# An antibody Fv against a TubC docking domain

A tryptophan near the target's C-terminus sat in a largely nonpolar patch, with an arginine and an aspartate on the helix just before it and a stretch of strand alongside. This was the site on a TubC N-terminal docking domain-containing protein from Pseudomonadaceae, and the binder was an antibody Fv. All structures and binding outcomes described here were predicted by computation, and none came from an assay.

Target sequence: MAAIDYLRDQGLSVRKRGMRVIIGPKALITDDIRRYVKAHRLALLAELAANDGLERRCNWTVLVPGCRPFTMISEPITRDEALADVRVRWPGAEVGP

Starting Fv: VH: QVQLQESGPGLVKPSETLSLTCTVSGFFFDEFFLHWVRQAPGKGLEWLGVIMPSGSKYYNTPFTSRLTISVDTSKNQFSLKLSSVTAADTAVYYCAREESPDDDHWGQGTLVTVSS VL: EIVLTQSPDFQSVTPKEKVTITCRASQSLKKELHWYQQKPDQSPKLLIKHVNELESGIPSRFSGSGSGTDFTLTINSLEAEDAATYYCQQDYSPLDTFGQGTKLEIK

In silico complex, binder last:
Amino acid sequence: MAAIDYLRDQGLSVRKRGMRVIIGPKALITDDIRRYVKAHRLALLAELAANDGLERRCNWTVLVPGCRPFTMISEPITRDEALADVRVRWPGAEVGP
Amino acid sequence: QVQLQESGPGLVKPSETLSLTCTVSGFFFDEFFLHWVRQAPGKGLEWLGVIMPSGSKYYNTPFTSRLTISVDTSKNQFSLKLSSVTAADTAVYYCAREESPDDDHWGQGTLVTVSS
Amino acid sequence: EIVLTQSPDFQSVTPKEKVTITCRASQSLKKELHWYQQKPDQSPKLLIKHVNELESGIPSRFSGSGSGTDFTLTINSLEAEDAATYYCQQDYSPLDTFGQGTKLEIK
């Protein structure tokens, strides 16, 4: 039985970001779920490691309107993950190719 | 209560790597932006870089090739490494927590002198 | 890079007088301009965020104003404990910057 199936049965979405397990929505996260994720982190990362065909990079060029481009550095993340990071504070930001 | 405390060697030789640790308590890393700022003796404040709640980070332009910021959540530590130091890197180094609400917190600072 | 230019660099001031410090930005910051106080041998302390929002525990003699590129910190009745260096700071850009600082001394 896969550890990811327990979380999805609770109505949670599960994905990885680098070496972190990301679950949501936050409203459904109980203390029991937090303990489960902590206890099964490596198993969850292994189950999520299936190739999804998406490019991952440790650096992305960020473009914020009116500002100079800068390089954001991370664990290997997708373009959409990098975009989500910068848009927390800068909703109009874009990420380069 | 929120606390940040910088630590590391006070003296670093030229060309070596400056390595500092900020030990934190009273908050979780995945909720705040964490910054490094420095101040050369008698000079103003210079922002070095930041790590975001997600773990993504970015650095001030002059430091992009020499600076590494990292976090170790199991040790409650936020770290800075600055490679190939010169006397110009002599400064008080601060770690700081950024927040939109009223709770902007800084460590007490630690002096690092780069000298033979 | 967004450059913040403060005026004056230094000011010697008599207690009880009104002090005005200015910060001019190289581009519009909207409201993303903040003021810090740093006393000798201490860490910087946030006084005012978003141009005019006074931080909790900061005396009401401190106030901020301005918009766009021109911002002002005012101390309405200077007290001896206000001798410090004051910095404006912007986080409108992802690459934060500080003004060069304004040192206030008591006559």

Numbering runs sequentially along each chain, without an antibody scheme. In the starting model, heavy Y58 and light P94 both lay against target F70 and W90. The heavy CDR-H2 loop also reached target R17, R20, M72, I73 and D85, while heavy F33 and E98 met target R89.

## CDR-H2 and the patch around target W90

The predicted effect of heavy P53E on affinity was strongly detrimental. The proline had made a backbone hydrogen bond to target R20, and a glutamate might have seemed a natural partner for that arginine, but the mutant could not be placed reliably on the target. My inference is that the proline helped set the shape of CDR-H2.

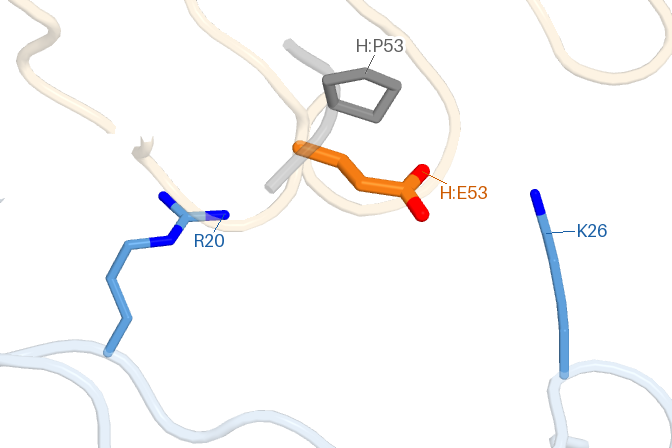
Heavy P53E near target R20 and K26, with the old side chain in gray, the new one in orange and target residues in blue. Throughout, dashed lines are the polar contacts of just the one model drawn; a bond that most other predictions lack is treated as absent in the text.

Predicted affinity for the heavy Y58L mutant stayed about the same. Leucine kept the tyrosine's contacts with target F70 and W90 and added target M72, so an aliphatic side chain could serve here. Elsewhere, heavy M52 stopped packing against target D85, heavy K57 lost its packing on target I73, and heavy S54 lost its backbone hydrogen bond to target R20. Gains and losses may have cancelled, and the change was not kept.

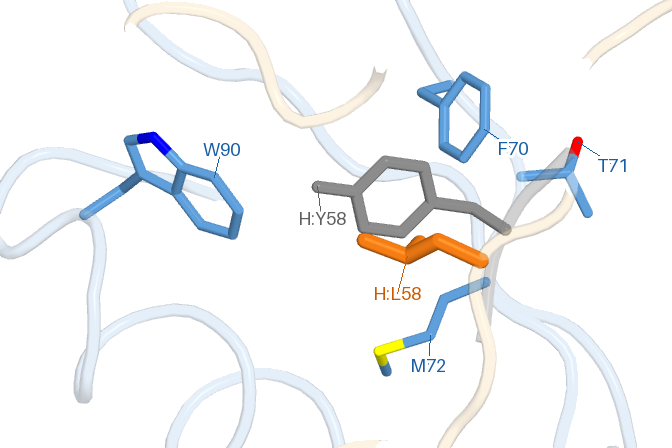
Heavy Y58L beside target F70, T71, M72 and W90.

According to the structural model, heavy Y58P decreased binding. Proline also touched target F70, M72 and W90, and new contacts appeared from heavy Y59 and T64 to target T71 and from light E1 to target R68. However, light P94 came away from target V64 and C67. I suspect that accommodating so short and constrained a residue shifted the Fv at the expense of that nonpolar packing.

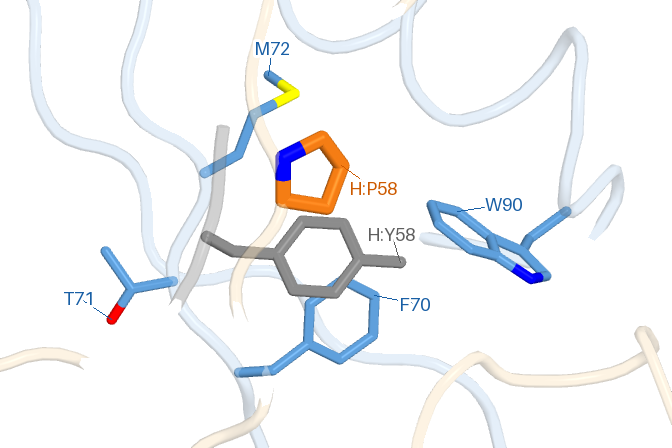
Heavy Y58P with target F70, T71, M72 and W90.

For light S93I/P94M, the computed change in binding was a large decrease. In CDR-L3, light S93 had only grazed target C67, whereas light P94 had nestled among target V64, C67, F70 and W90. The mutant had no dependable bound arrangement. Larger hydrophobic residues may have crowded the patch, or the loop may have needed the proline's rigidity, but neither change was tested alone.

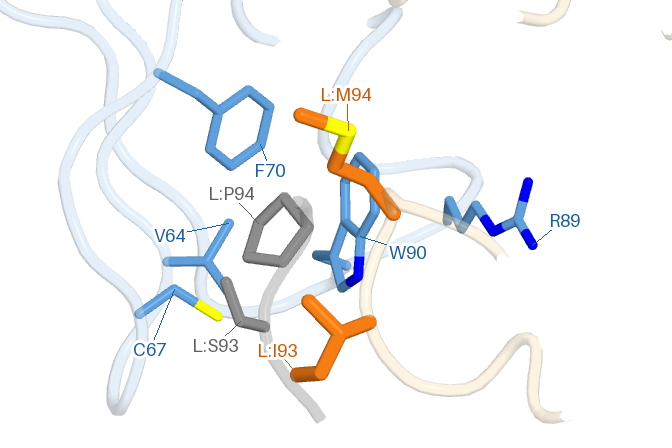
Light S93I/P94M with target V64, C67, F70, R89 and W90.

What heavy Y58E/light S93E did, in the prediction, was sharply reduce binding. The tyrosine's packing on target F70 and W90 and the serine's faint contact with target C67 gave way to a complex too uncertain to interpret. Burying a carboxylate against aromatic rings is costly, which makes heavy E58 a plausible cause, although light E93 could have contributed.

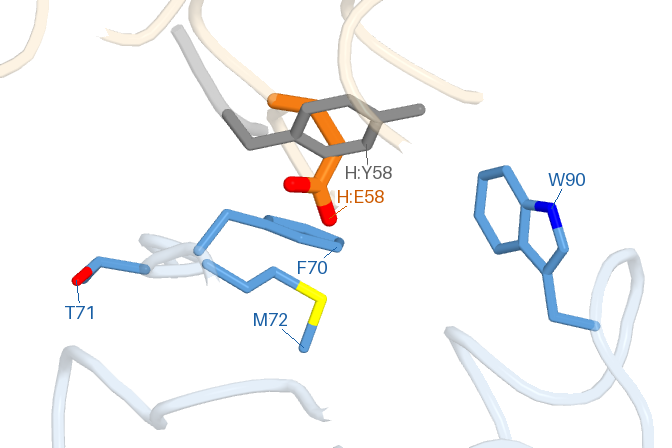
Heavy Y58E, with the mutant laid onto the earlier design's pose, beside target F70, T71, M72 and W90.

## CDR-H2 along the target strand, and the light-chain loops

With heavy G55L, modelled binding held steady. The glycine had brushed target R20 and I73, and the leucine found no lasting partner. The backbone hydrogen bonds from heavy P53 and S54 to target R20 disappeared without evident cost, suggesting that the damage from heavy P53E involved more than losing such a bond. The starting Fv remained the best design so far.

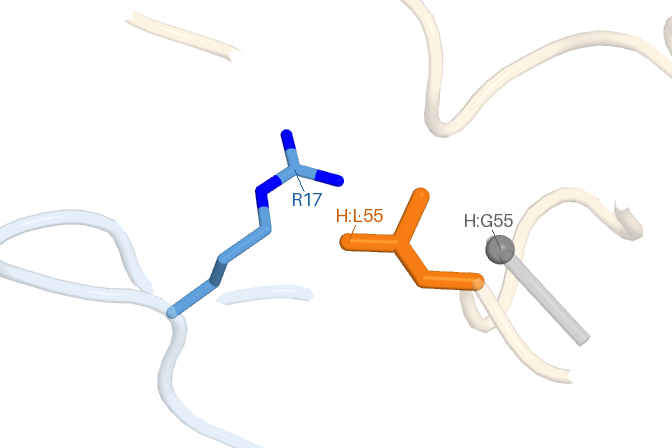
Heavy G55L near target R17.

The expected effect of heavy K57R/light D91Q on affinity was beneficial, and this mutant became the best design so far. Heavy R57 did what the lysine had done, packing on target I73 and pairing with it backbone to backbone. Light Q91, like the aspartate, only skimmed target R89. These contacts did not explain the gain or show which change was responsible, and both were carried forward.

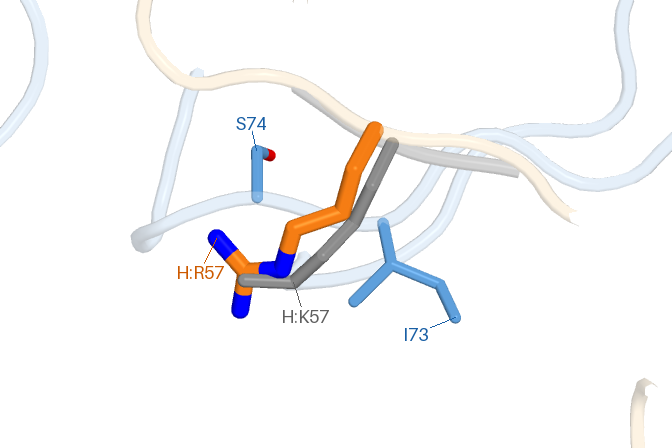
Heavy K57R beside target I73 and S74.

Predicted affinity for the heavy M52L/S56E mutant went down steeply. Heavy M52 had rested on target D85, while heavy S56 had hydrogen-bonded to that aspartate and touched target M72. No trustworthy placement emerged for the mutant. Replacing a hydrogen-bond donor with a carboxylate next to target D85 probably introduced repulsion, though the branched leucine may also have fitted poorly.

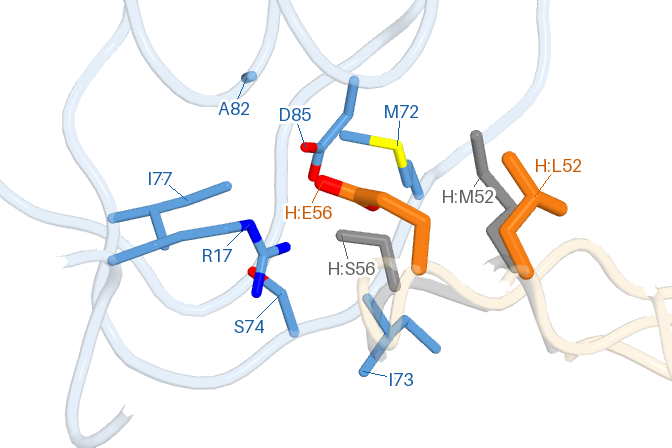
Heavy M52L/S56E, laid onto the earlier design's pose, with target residues including R17, M72, I73 and D85.

According to the model, light Q27T/P94D greatly decreased binding. Light Q27, in CDR-L1, had hydrogen-bonded to the backbone of target G66, which a shorter threonine might not reach. The aspartate put a charge where proline had faced the nonpolar patch, and the mutant's position on the target was left uncertain. Both mutants that replaced light P94 had now fared badly, which pointed to the proline, although each carried a second change.

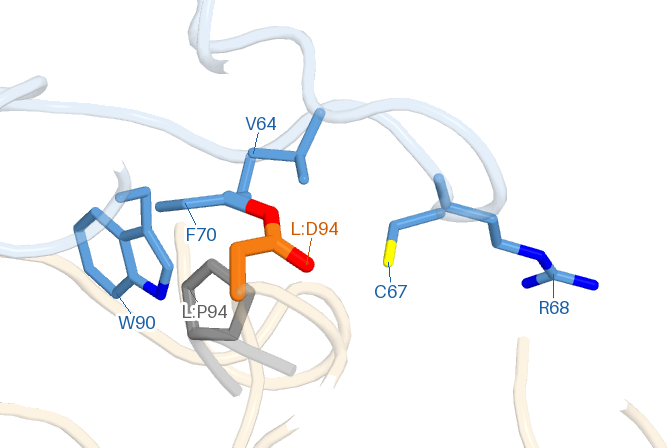
Light P94D with target V64, C67, R68, F70 and W90.

## The aromatic patch and the adjoining helix

For heavy Y58F, the computed change in binding was an increase, making this the best design so far. Without its hydroxyl, the ring kept target F70 and W90 and also reached target V62, T71 and M72. CDR-L3 adjusted too. Light Y92 gained a hydrogen bond to the backbone of target P65 and another from its own backbone to target W90, and light S93 settled against target F70, while light P94 let go of target C67.

I read this as a nonpolar pocket that accepted a ring more fully once there was no hydroxyl to bury. That would fit the smaller leucine merely matching tyrosine, and the poorer results with proline and the glutamate-containing mutant. Heavy F58 was carried forward.

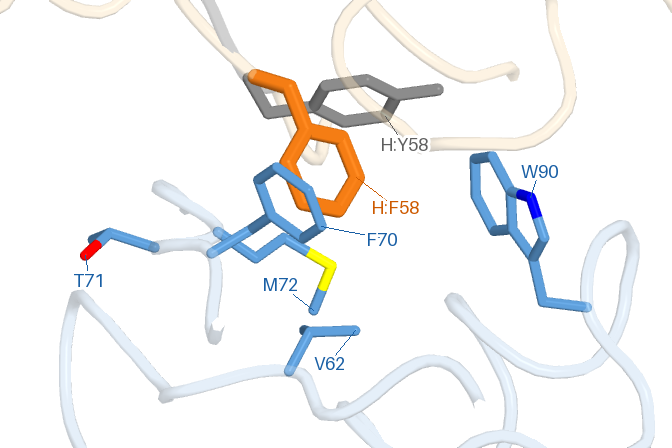
Heavy Y58F among target V62, F70, T71, M72 and W90.

What heavy M52F/light Q91T did, basically, was leave predicted binding as it was. Heavy F52 retained the methionine's contact with target D85 and added target W90. Light Q91 by now made a backbone hydrogen bond to target R89, and threonine preserved it, as one might expect of a main-chain interaction. The extra aromatic contact brought no net benefit in this pairing, and neither change was kept.

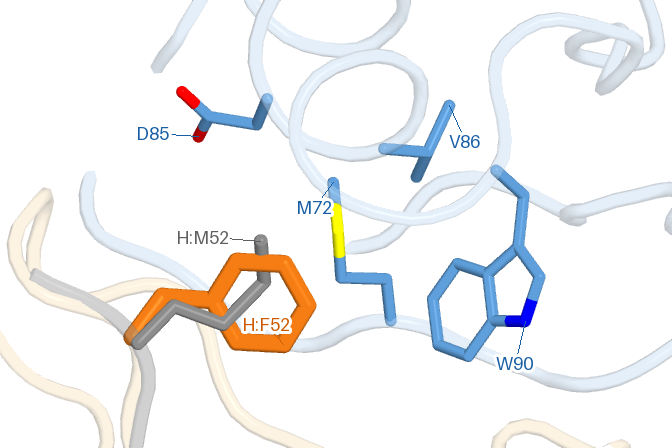
Heavy M52F with target M72, D85, V86 and W90.

## Around target R89 and I73

When light E32R was tried, modelled binding held steady. This CDR-L1 glutamate had made no persistent contact, and the arginine brought a positive charge close to target R89. That looked unfavorable, but long side chains can often share a solvent-exposed space, which may be why no penalty showed. The glutamate stayed.

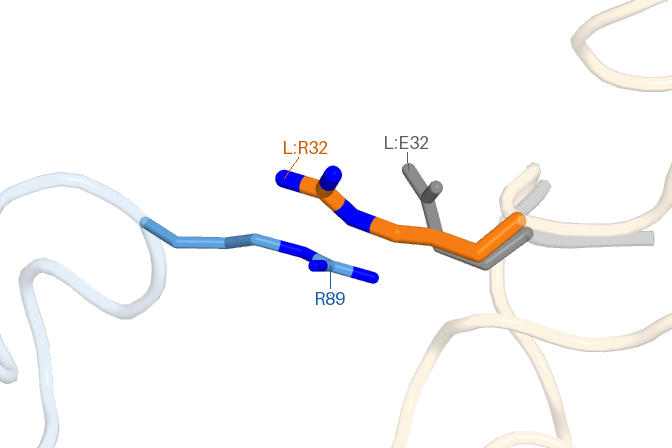
Light E32R near target R89.

No effect on affinity was predicted for heavy E98D. The CDR-H3 glutamate had formed a salt bridge with target R89, and the shorter aspartate still made it, while heavy F33 gained a contact with target W90. The arginine was presumably flexible enough to meet either acid. The change was not adopted.

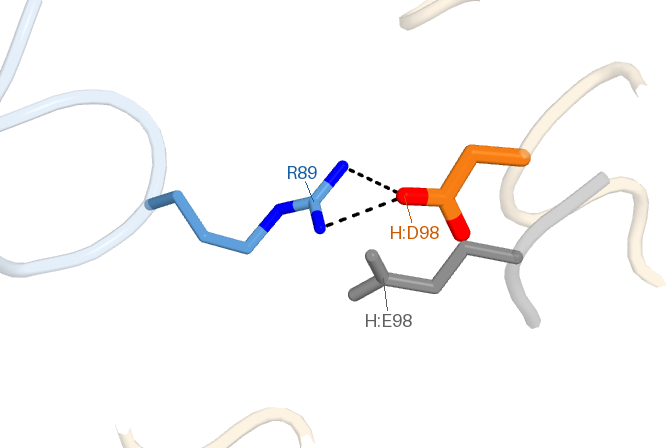
Heavy E98D beside target R89.

Predicted affinity for the heavy R57H mutant stayed about level. Histidine kept both the packing and the main-chain pairing with target I73, and added a hydrogen bond to that residue's backbone. Lysine, arginine and histidine had all supported the same pairing, so it seemed to depend little on which was present. The best design so far kept its arginine.

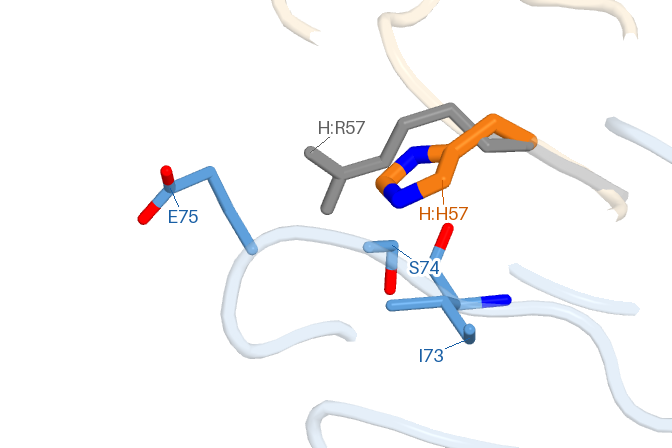
Heavy R57H alongside target I73, S74 and E75.

According to the structural model, heavy E98Y left binding essentially unaffected. The tyrosine gave up the salt bridge to target R89 and made no stable contact of its own, but neighboring heavy E99 took over the bridge. That handover probably covered the loss, so the result did not show that the charge pairing was dispensable. Heavy E98 was retained.

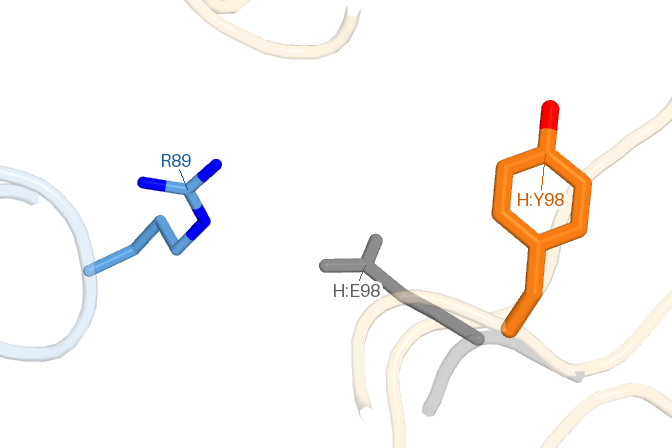
Heavy E98Y near target R89.

For heavy S56N, the computed change in binding was negligible, and the serine stayed. Asparagine reproduced its packing on target M72 and its hydrogen bond to target D85. A somewhat larger neutral donor was therefore tolerated, consistent with the idea that charge had been the trouble in the mutant carrying heavy S56E.

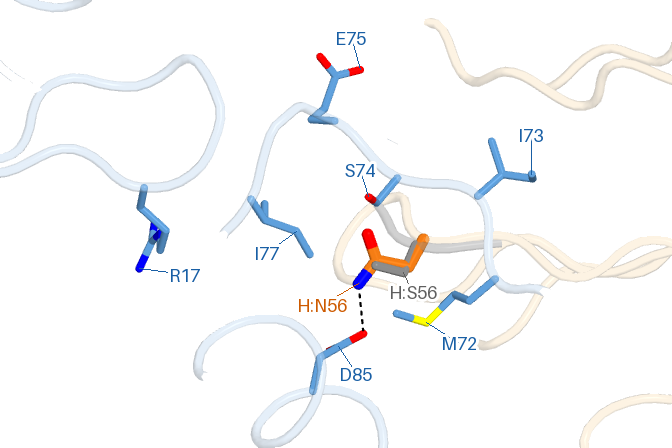
Heavy S56N with target residues including R17, M72, I73 and D85.

## The whole interface

The best design overall carried heavy K57R/Y58F and light D91Q. It was predicted to bind far better than the starting Fv, and its interface was modelled with confidence.

Final Fv: VH: QVQLQESGPGLVKPSETLSLTCTVSGFFFDEFFLHWVRQAPGKGLEWLGVIMPSGSRFYNTPFTSRLTISVDTSKNQFSLKLSSVTAADTAVYYCAREESPDDDHWGQGTLVTVSS VL: EIVLTQSPDFQSVTPKEKVTITCRASQSLKKELHWYQQKPDQSPKLLIKHVNELESGIPSRFSGSGSGTDFTLTINSLEAEDAATYYCQQQYSPLDTFGQGTKLEIK

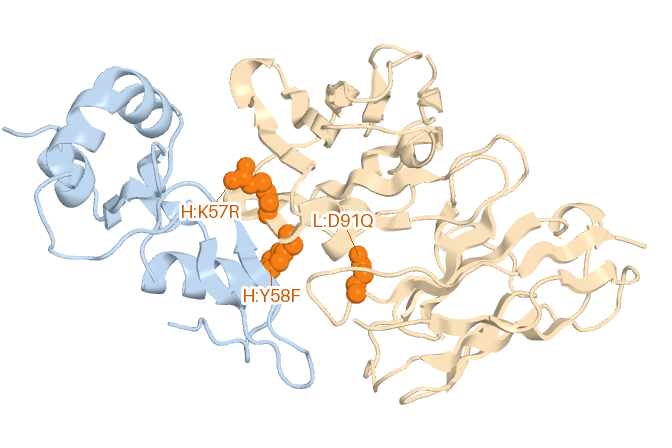
The whole final complex, with the target in pale blue, the Fv in pale orange and the side chains that differ from the start as orange spheres.

The predictions favored nonpolar cover for the patch around target F70 and W90. Phenylalanine at heavy 58 was the only change shown to help on its own, and it shared that surface with light Y92 through L95, where proline at light 94 appeared worth preserving. Along the strand, the favored designs paired the backbone of heavy 57 with target I73, with arginine or histidine serving equally well. On the helix, they offered target D85 small neutral donors, serine at heavy 54 and serine or asparagine at heavy 56, and gave target R89 an acid from heavy 98 or 99.

The predictions argued against glutamate in place of heavy P53 and against proline at heavy 58. With less certainty, because the changes came in pairs, they also disfavored replacing light P94, pointing acids into the aromatic patch and setting an acid beside target D85.